Designing a small binder for DNA polymerase III subunit chi

A tryptophan stands out from a helix of the target, DNA polymerase III subunit chi from Pacificimonas, with a phenylalanine in the loop just beyond it. The starting design, a helical minibinder of 92 residues, lies across both. Nothing here is measured in a lab: every structure is a prediction, and every effect is judged by computation.

Target sequence, possibly one domain of the protein: MDVGFYHCTRSSPETVVPQLAEKAMAANYRLLVRVAGPEEAGRLDELLWNYRADSFLPHGVAGVGDEDARQPLLISTDFSPVNDATLAISMSQGLPFGEAKFDRVLLLFDGSDEEETRRARGHWRAVAEREDVSRTYWQQMERGWSKSA

Starting binder: MAIDLEELLASDDISGEIDQLANGLAFLEAQSPILDETRREKVAKKFEVFAEKSEGEFKEIAEAAAEAYRRPSSDEEEIERLIEAAKEIISR

Computed backbone of the complex, before any changes:
Amino acid sequence: MDVGFYHCTRSSPETVVPQLAEKAMAANYRLLVRVAGPEEAGRLDELLWNYRADSFLPHGVAGVGDEDARQPLLISTDFSPVNDATLAISMSQGLPFGEAKFDRVLLLFDGSDEEETRRARGHWRAVAEREDVSRTYWQQMERGWSKSA
Amino acid sequence: MAIDLEELLASDDISGEIDQLANGLAFLEAQSPILDETRREKVAKKFEVFAEKSEGEFKEIAEAAAEAYRRPSSDEEEIERLIEAAKEIISR
């Protein structure tokens, strides 16, 4: 499992998600986006509908309606890949250890938030102890991301 | 040739018109049978904006999709025909 740590310093993690999701879907990935709770799920759902008028990001919110399995992007409060996602974006500061297997996890954290940064650094150190996990560190640039580790 | 996902995610590249039509196809296939009235109107508006930026067959498909989603109920046969037409254009 590959874990990318995305240090968001120029925008919030929420505003980064649509750009990453568009690229991943263009590469034919199915996604799970893990958020902290229902309020965050609602905000992200609205954001994905509205972030660009001519963009199509087909998605759903887990537990809303009966079509979770069909969604190419599923917003969820856990790491259950009901939609057969192999790529996860974590907005909850958590990682899916002991849960479903993903090929890749993108852990987004807000660099202006000391608690998010502290938790992300804790996860960074913890995954170094695992032989089944590789890690990368990405710094947000004015445009795109730069690998720093 | 394999696409390097890390390189793609890190880039500042933006999807082209063909990629947007392919995403619109996936959207039609994922949402078509179960959209509520509010979501149908949102989908219709997205296809309208796409049609305004498009020409020829892309524009015609987008306009037809917008009209289909404005109706009170899904016409599955019409939506399937639009999906097939879009697939044909993408395969050229």

The tryptophan is the target's Trp49 and the phenylalanine its Phe56, and the binder's third helix covers them. The binder's first helix lies against the target's Leu20, Lys23, Leu106 and Trp138, while its second helix and the following loop reach the target's Pro58 and Arg70. Each round edits the best design so far and is compared with it.

What consequence does Ala26→Arg/Arg39→Lys have for predicted binding? The binder's Ala26 grazes the target's Pro58, and its Arg39 rests on the target's Trp49. Predicted binding is about the same, and the starting design stays. Arg26 hydrogen-bonds to the target's Asn28 and Met25 backbone, while Lys39 still lies on the tryptophan. The added polar bonds may merely replace bonds to water.

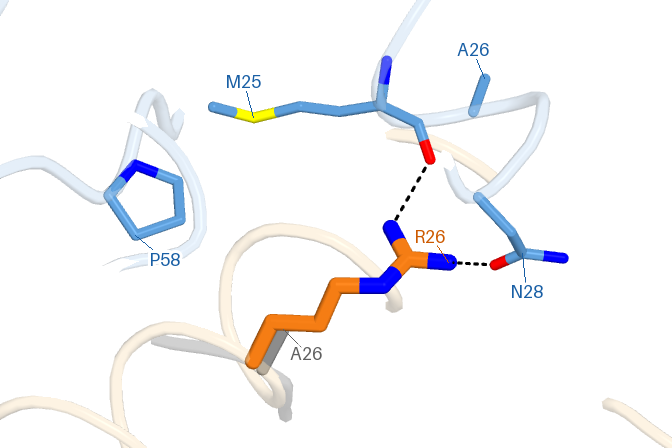
Ala26→Arg near the target's Met25, Asn28 and Pro58, with the old side chain gray, the new one orange and target residues blue. These views use one predicted model apiece and draw its polar contacts as dashes; the text goes by what most predictions agree on, which may be fewer bonds.

Gain, loss or no change from Phe47→Leu, in the third helix? The old ring sits against the target's Phe56. No real change is predicted, and the edit is set aside. Leu47 makes no lasting contact with the target, so this ring contact appears dispensable, perhaps because the binder's Lys46 and Phe50 also cover Phe56.

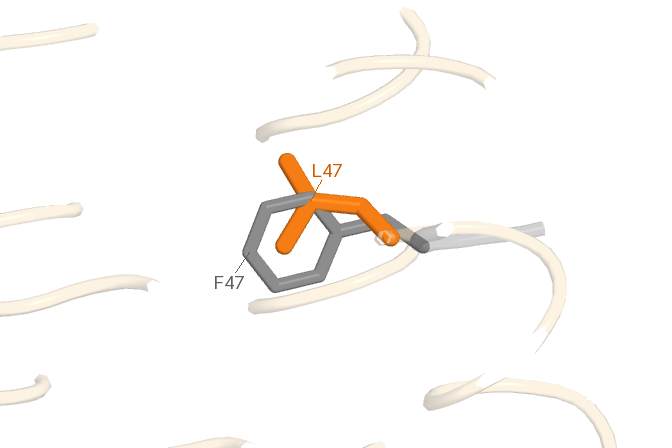
Phe47→Leu, with the old binder laid onto the new pose and no target residue close enough to draw.

The binder's Glu6 pairs with the target's Arg104 and leans on Trp138, its Phe27 touches the target's Trp49 and Pro58, and its Val43 also meets Trp49. Does Glu6→Arg/Phe27→Tyr/Val43→Ile weaken the modelled interaction? No, it is essentially unaffected, and the edits are dropped. Arg6 keeps the Trp138 contact and pairs with the target's Asp2, but brings a like charge near Arg104. Tyr27 retains only Pro58, and Ile43 stays on Trp49. Small gains and losses may cancel.

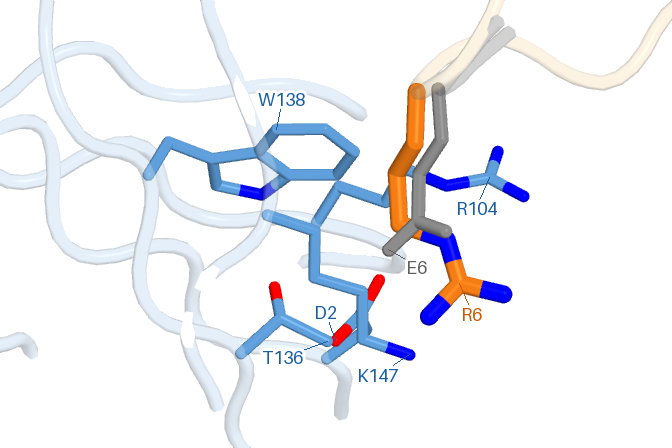
Glu6→Arg among the target's Asp2, Arg104 and Trp138.

Is Ala2→Gly/Ser15→Leu/Gly24→Ala tolerated without loss of predicted affinity? The binder's Ala2 and Ser15 have no steady partners on the target, and its Gly24 only brushes the target's Phe56. The answer is yes: predicted affinity even improves, and all three edits are carried forward. Leu15, in the loop after the first helix, settles on the target's Glu22 and Ala26. Ala24 puts a methyl group against Phe56, and Gly2 stays free. Added nonpolar contact is a plausible cause, and alanine may also steady the second helix, but no single edit can take the credit.

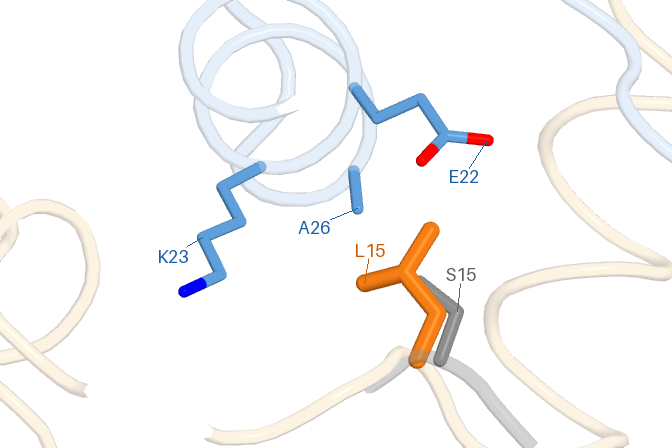
Ser15→Leu beside the target's Glu22, Lys23 and Ala26.

What is Ala30→Leu likely to do to binding? This alanine, at the end of the second helix, touches the target's Pro72. Likely nothing, the prediction says, and alanine stays. Leu30 reaches the target's Arg70 as well as Pro72, but the binder's Leu15 slips off the target's Ala26. There seems to be room here for a larger side chain, though little reward.

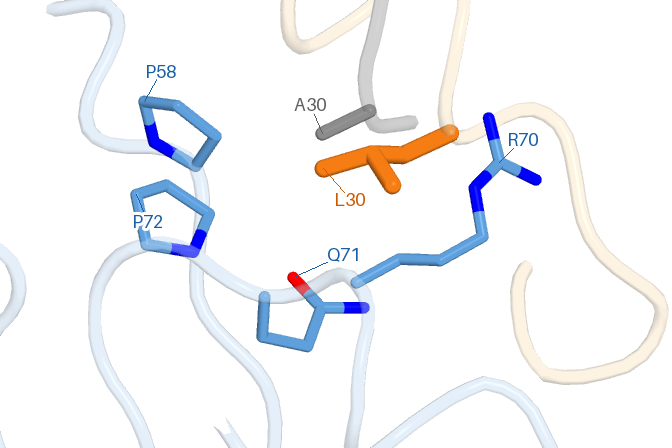
Ala30→Leu near the target's Pro58, Arg70 and Pro72.

How would Glu6→Leu change the binder's engagement with the target? The glutamate forms a salt bridge with the target's Arg104 and lies on Trp138. Modelled engagement is about the same, and the edit is not kept. Leu6 still rests on Trp138, and the binder's Asp4 takes over the pairing with Arg104, which may explain why the charge is not missed.

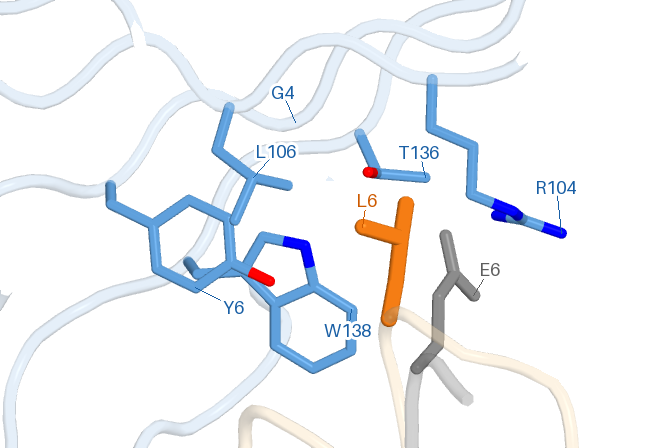
Glu6→Leu beside the target's Arg104, Leu106 and Trp138.

What follows for predicted binding from Leu8→Arg? In the first helix, Leu8 lies against the target's Lys23 and hydrogen-bonds to it through its own backbone. Predicted binding becomes stronger, and Arg8 joins the best design so far. The arginine only skims the target's Lys23, Ala26 and Ala27. Farther along, the binder's Gln20 gains a hydrogen bond to the target's Asp54, and its Phe27 meets the target's Phe56. The benefit may come from a small resettling of the binder, since the arginine's own contacts do not explain it.

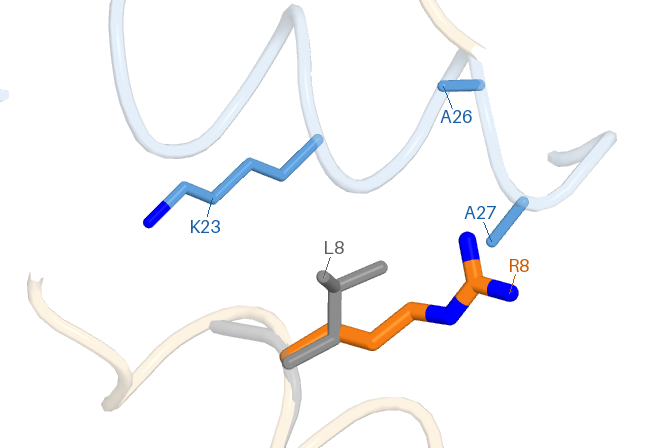
Leu8→Arg near the target's Lys23, Ala26 and Ala27.

Is it gain, loss or no change for Ala24→Val/Ile34→Glu? The binder's Ala24 sits on the target's Phe56, and its Ile34, in a loop, touches the target's Glu67. A loss is predicted, and both edits are discarded. Val24 still meets Phe56, but Glu34 has no steady partner. The binder's Gln20, Asn23 and Gln31 lose contacts with the target's Asp54, Phe56 and His59 backbone, respectively. Branched valine may crowd the helix against the ring, or the new glutamate may be repelled by Glu67; this round cannot separate the two.

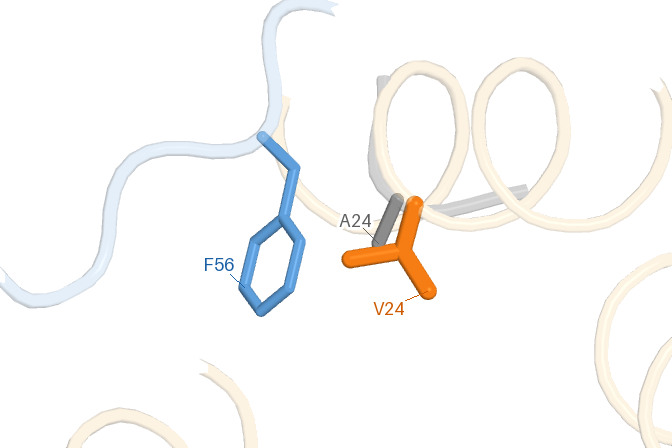
Ala24→Val against the target's Phe56.

The binder's Leu15 now lies along the target's Glu22 and Lys23. Does Leu15→Asn weaken the modelled interaction? Yes, it weakens it, so leucine stays. Asn15 makes only glancing contact with those residues and the target's Ala26. Glutamate and lysine have hydrocarbon stems beneath their charged tips, and leucine probably covers these better than a polar amide can.

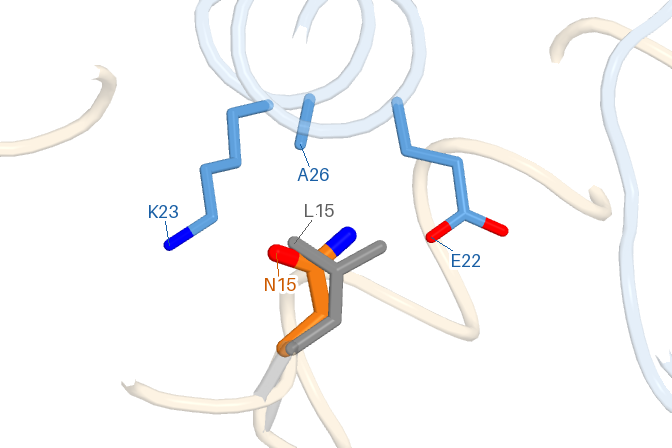
Leu15→Asn beside the target's Glu22, Lys23 and Ala26.

The binder's Pro33, in the loop after the second helix, rests on the target's Arg70. Is Pro33→Tyr tolerated without loss of predicted affinity? No, predicted affinity falls, and proline is retained. Tyr33 finds no stable contact, and the binder's Gln20 loses its hydrogen bonds to the target's Asp54. The bulky ring may fit this loop poorly and shift how the neighboring helix sits.

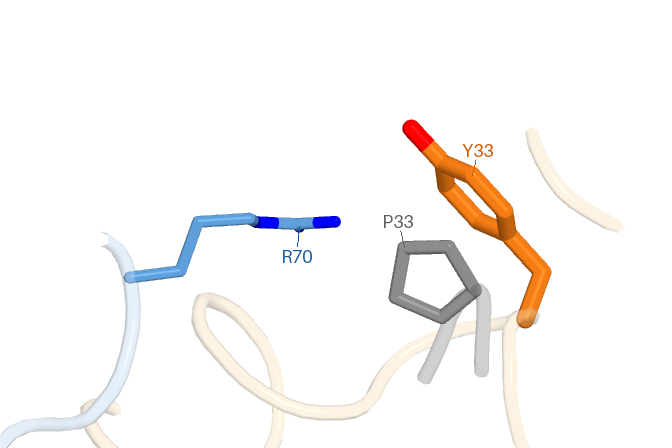
Pro33→Tyr near the target's Arg70.

What is Met1→Ser/Glu41→Lys likely to do to binding? Neither the binder's first residue nor Glu41, in its third helix, has a steady contact with the target. The pair is predicted to enhance binding, and both edits are carried forward. The new side chains also stay clear of the target, but the binder's Arg39 gains a salt bridge with the target's Glu46. Trading a negative charge for a positive one may suit this acidic stretch of the target, although the two edits are not tested apart.

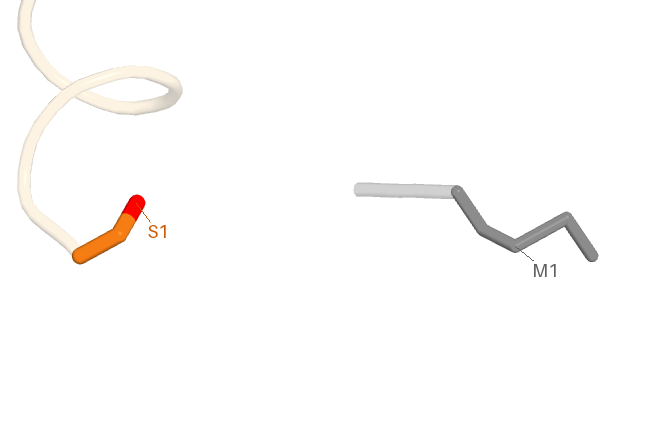
Met1→Ser, with the old binder laid onto the new pose and no target residue close enough to draw.

How would Lys42→Ala alter engagement with the target? This lysine lies on the target's Trp49 and hydrogen-bonds to Asn50. Modelled engagement hardly changes, and lysine stays. Ala42 reaches neither residue, and the binder's Arg39 loses a salt bridge with the target's Asp45. The binder's Arg39, Val43 and Lys46 presumably cover the tryptophan well enough without it.

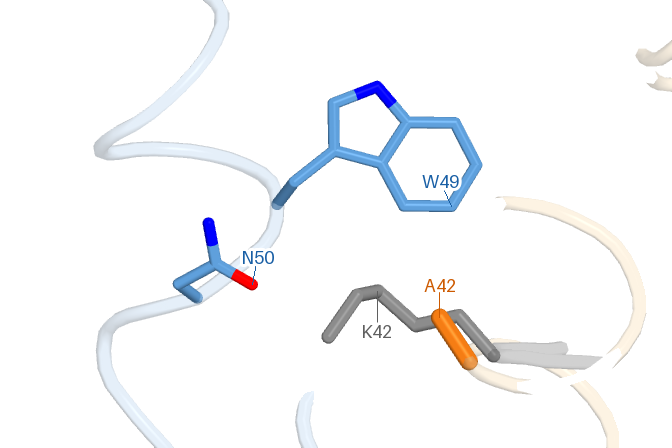
Lys42→Ala beside the target's Trp49 and Asn50.

What consequence does Ile18→Lys have for predicted binding? Ile18, in the second helix, makes no steady contact with the target. Predicted binding becomes stronger, and the lysine is kept. It has no steady partner on the target either, so contacts do not account for the result. Lysine may simply suit this part of the binder's helix better, or its charge may act at a distance.

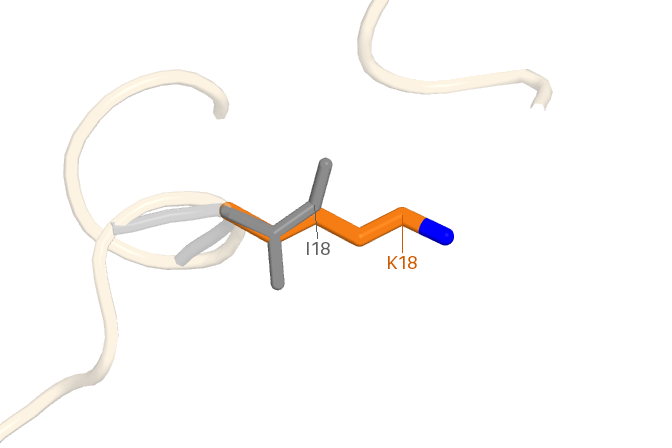
Ile18→Lys, with no target residue close enough to draw.

Gain, loss or no change from Pro33→Leu? In the best design so far, Pro33 no longer holds steadily to the target. No change is predicted, and proline remains. Leu33 makes no lasting contact either. Proline itself therefore seems unnecessary, and the earlier loss may reflect tyrosine's bulk or the different design in which it was tried.

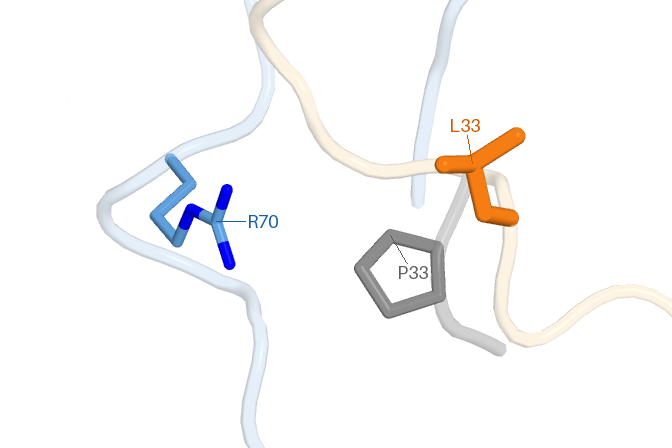
Pro33→Leu near the target's Arg70.

The binder's Ser54, in the loop after the third helix, has no steady partner on the target. Does Ser54→Thr weaken the modelled interaction? No, it is essentially unaffected, and serine stays. Thr54 also stays off the target, so its extra methyl group probably has nothing to press against.

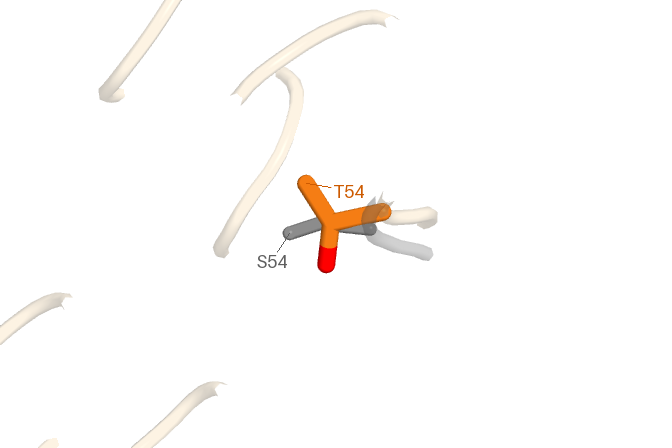
Ser54→Thr, with no target residue close enough to draw.

The binder's Asp13 hydrogen-bonds through its backbone to the target's Lys23, while its Thr38 has no steady contact. Is Asp13→Glu/Thr38→Glu tolerated without loss of predicted affinity? Yes, predicted affinity is about unchanged, and the pair is not adopted. Glu13 keeps the bond, as expected when the backbone supplies it, and Glu38 stays off the target.

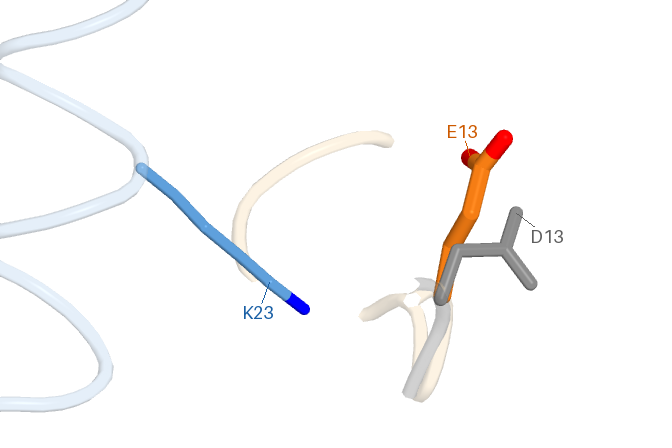
Asp13→Glu beside the target's Lys23.

What is Glu6→Val likely to do to binding? By now the glutamate's only steady partner is the target's Trp138. Likely nothing, according to the prediction, and glutamate stays. Val6 rests on the same ring, though the binder's Ala10 loses its packing against the target's Trp145. Glutamate, arginine, leucine and valine all reach Trp138, which suggests that some hydrocarbon is all this position needs.

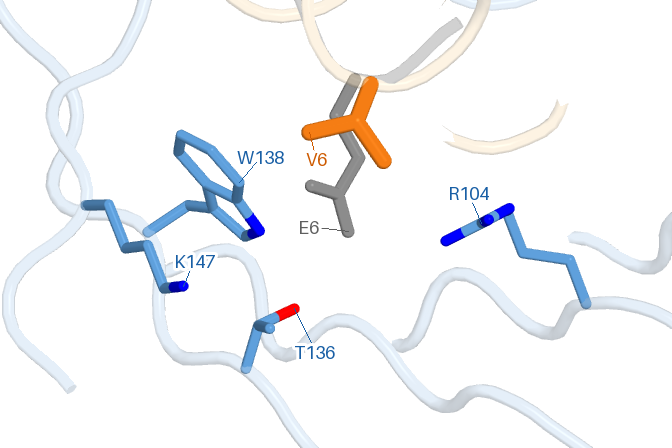
Glu6→Val among the target's Arg104, Thr136 and Trp138.

How would Asp13→Glu/Pro33→Leu/Lys87→Arg change engagement with the target? Of the old residues, only Asp13 has a steady contact, its backbone bond to the target's Lys23. Modelled engagement stays much the same, and the edits are left out. Glu13 preserves that bond, while Leu33 and Arg87, the latter in the fifth helix, stay off the target. The trio probably changes little that the target can sense.

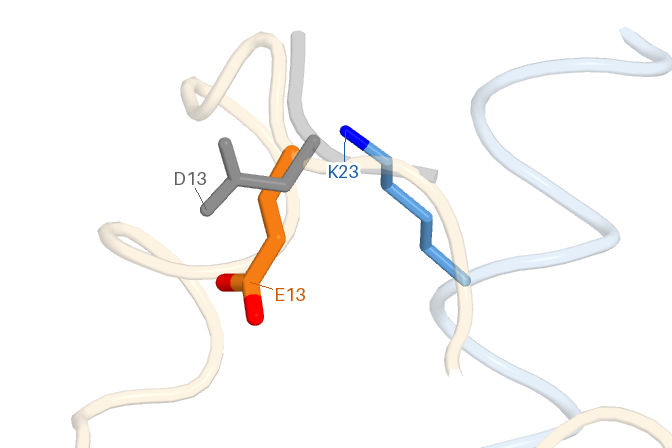
Asp13→Glu next to the target's Lys23.

The best design overall carries Met1→Ser/Ala2→Gly/Leu8→Arg/Ser15→Leu/Ile18→Lys/Gly24→Ala/Glu41→Lys. It is predicted to bind far better than the starting design, and its interface is modelled with confidence.

Final binder: SGIDLEERLASDDILGEKDQLANALAFLEAQSPILDETRRKKVAKKFEVFAEKSEGEFKEIAEAAAEAYRRPSSDEEEIERLIEAAKEIISR

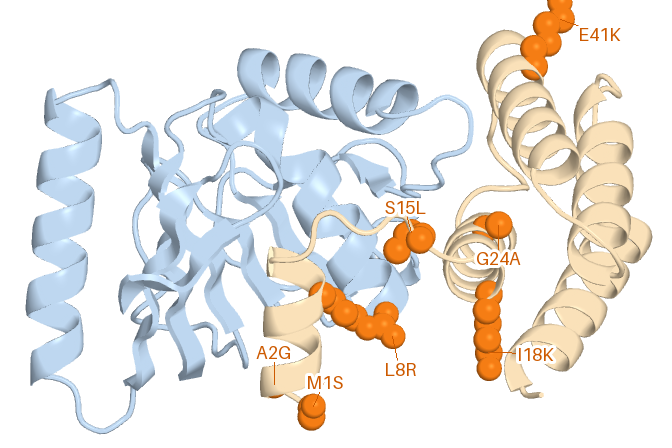
The final complex, with the target pale blue, the binder pale orange and the side chains that differ from the start as orange spheres.

What does this target want from a binder? The predictions favor covering its Trp49 and Phe56 with nonpolar side chains and the long stems of basic ones. The binder's Leu35, Arg39, Val43 and Lys46 surround Trp49, and its Asn23, Ala24 and Phe50 meet Phe56. Its Lys46 also bonds to the backbone of the target's Trp49, Arg52 and Ser55, while its Gln20 and Lys53 hold the target's Asp54. At the other end, the binder's Leu5, Leu9 and Ala10 cover the patch formed by the target's Leu20, Leu106, Tyr29, Trp138 and Trp145, and its Asp12 pairs with the target's Arg143. Most of these positions are never edited, so their importance is inferred from contacts alone.

Among the edited binder positions, the predictions favor leucine at 15, arginine at 8 and lysine at 18. Alanine at 24 and lysine at 41 have support only as parts of combined edits. Position 6 accepts varied side chains, and leucine at 30 or 47 or alanine at 42 makes little difference. The predictions argue against asparagine at 15, tyrosine at 33, and valine at 24 together with glutamate at 34. Two of those setbacks coincide with the binder's Gln20 letting go of the target's Asp54, so that bond looks worth preserving.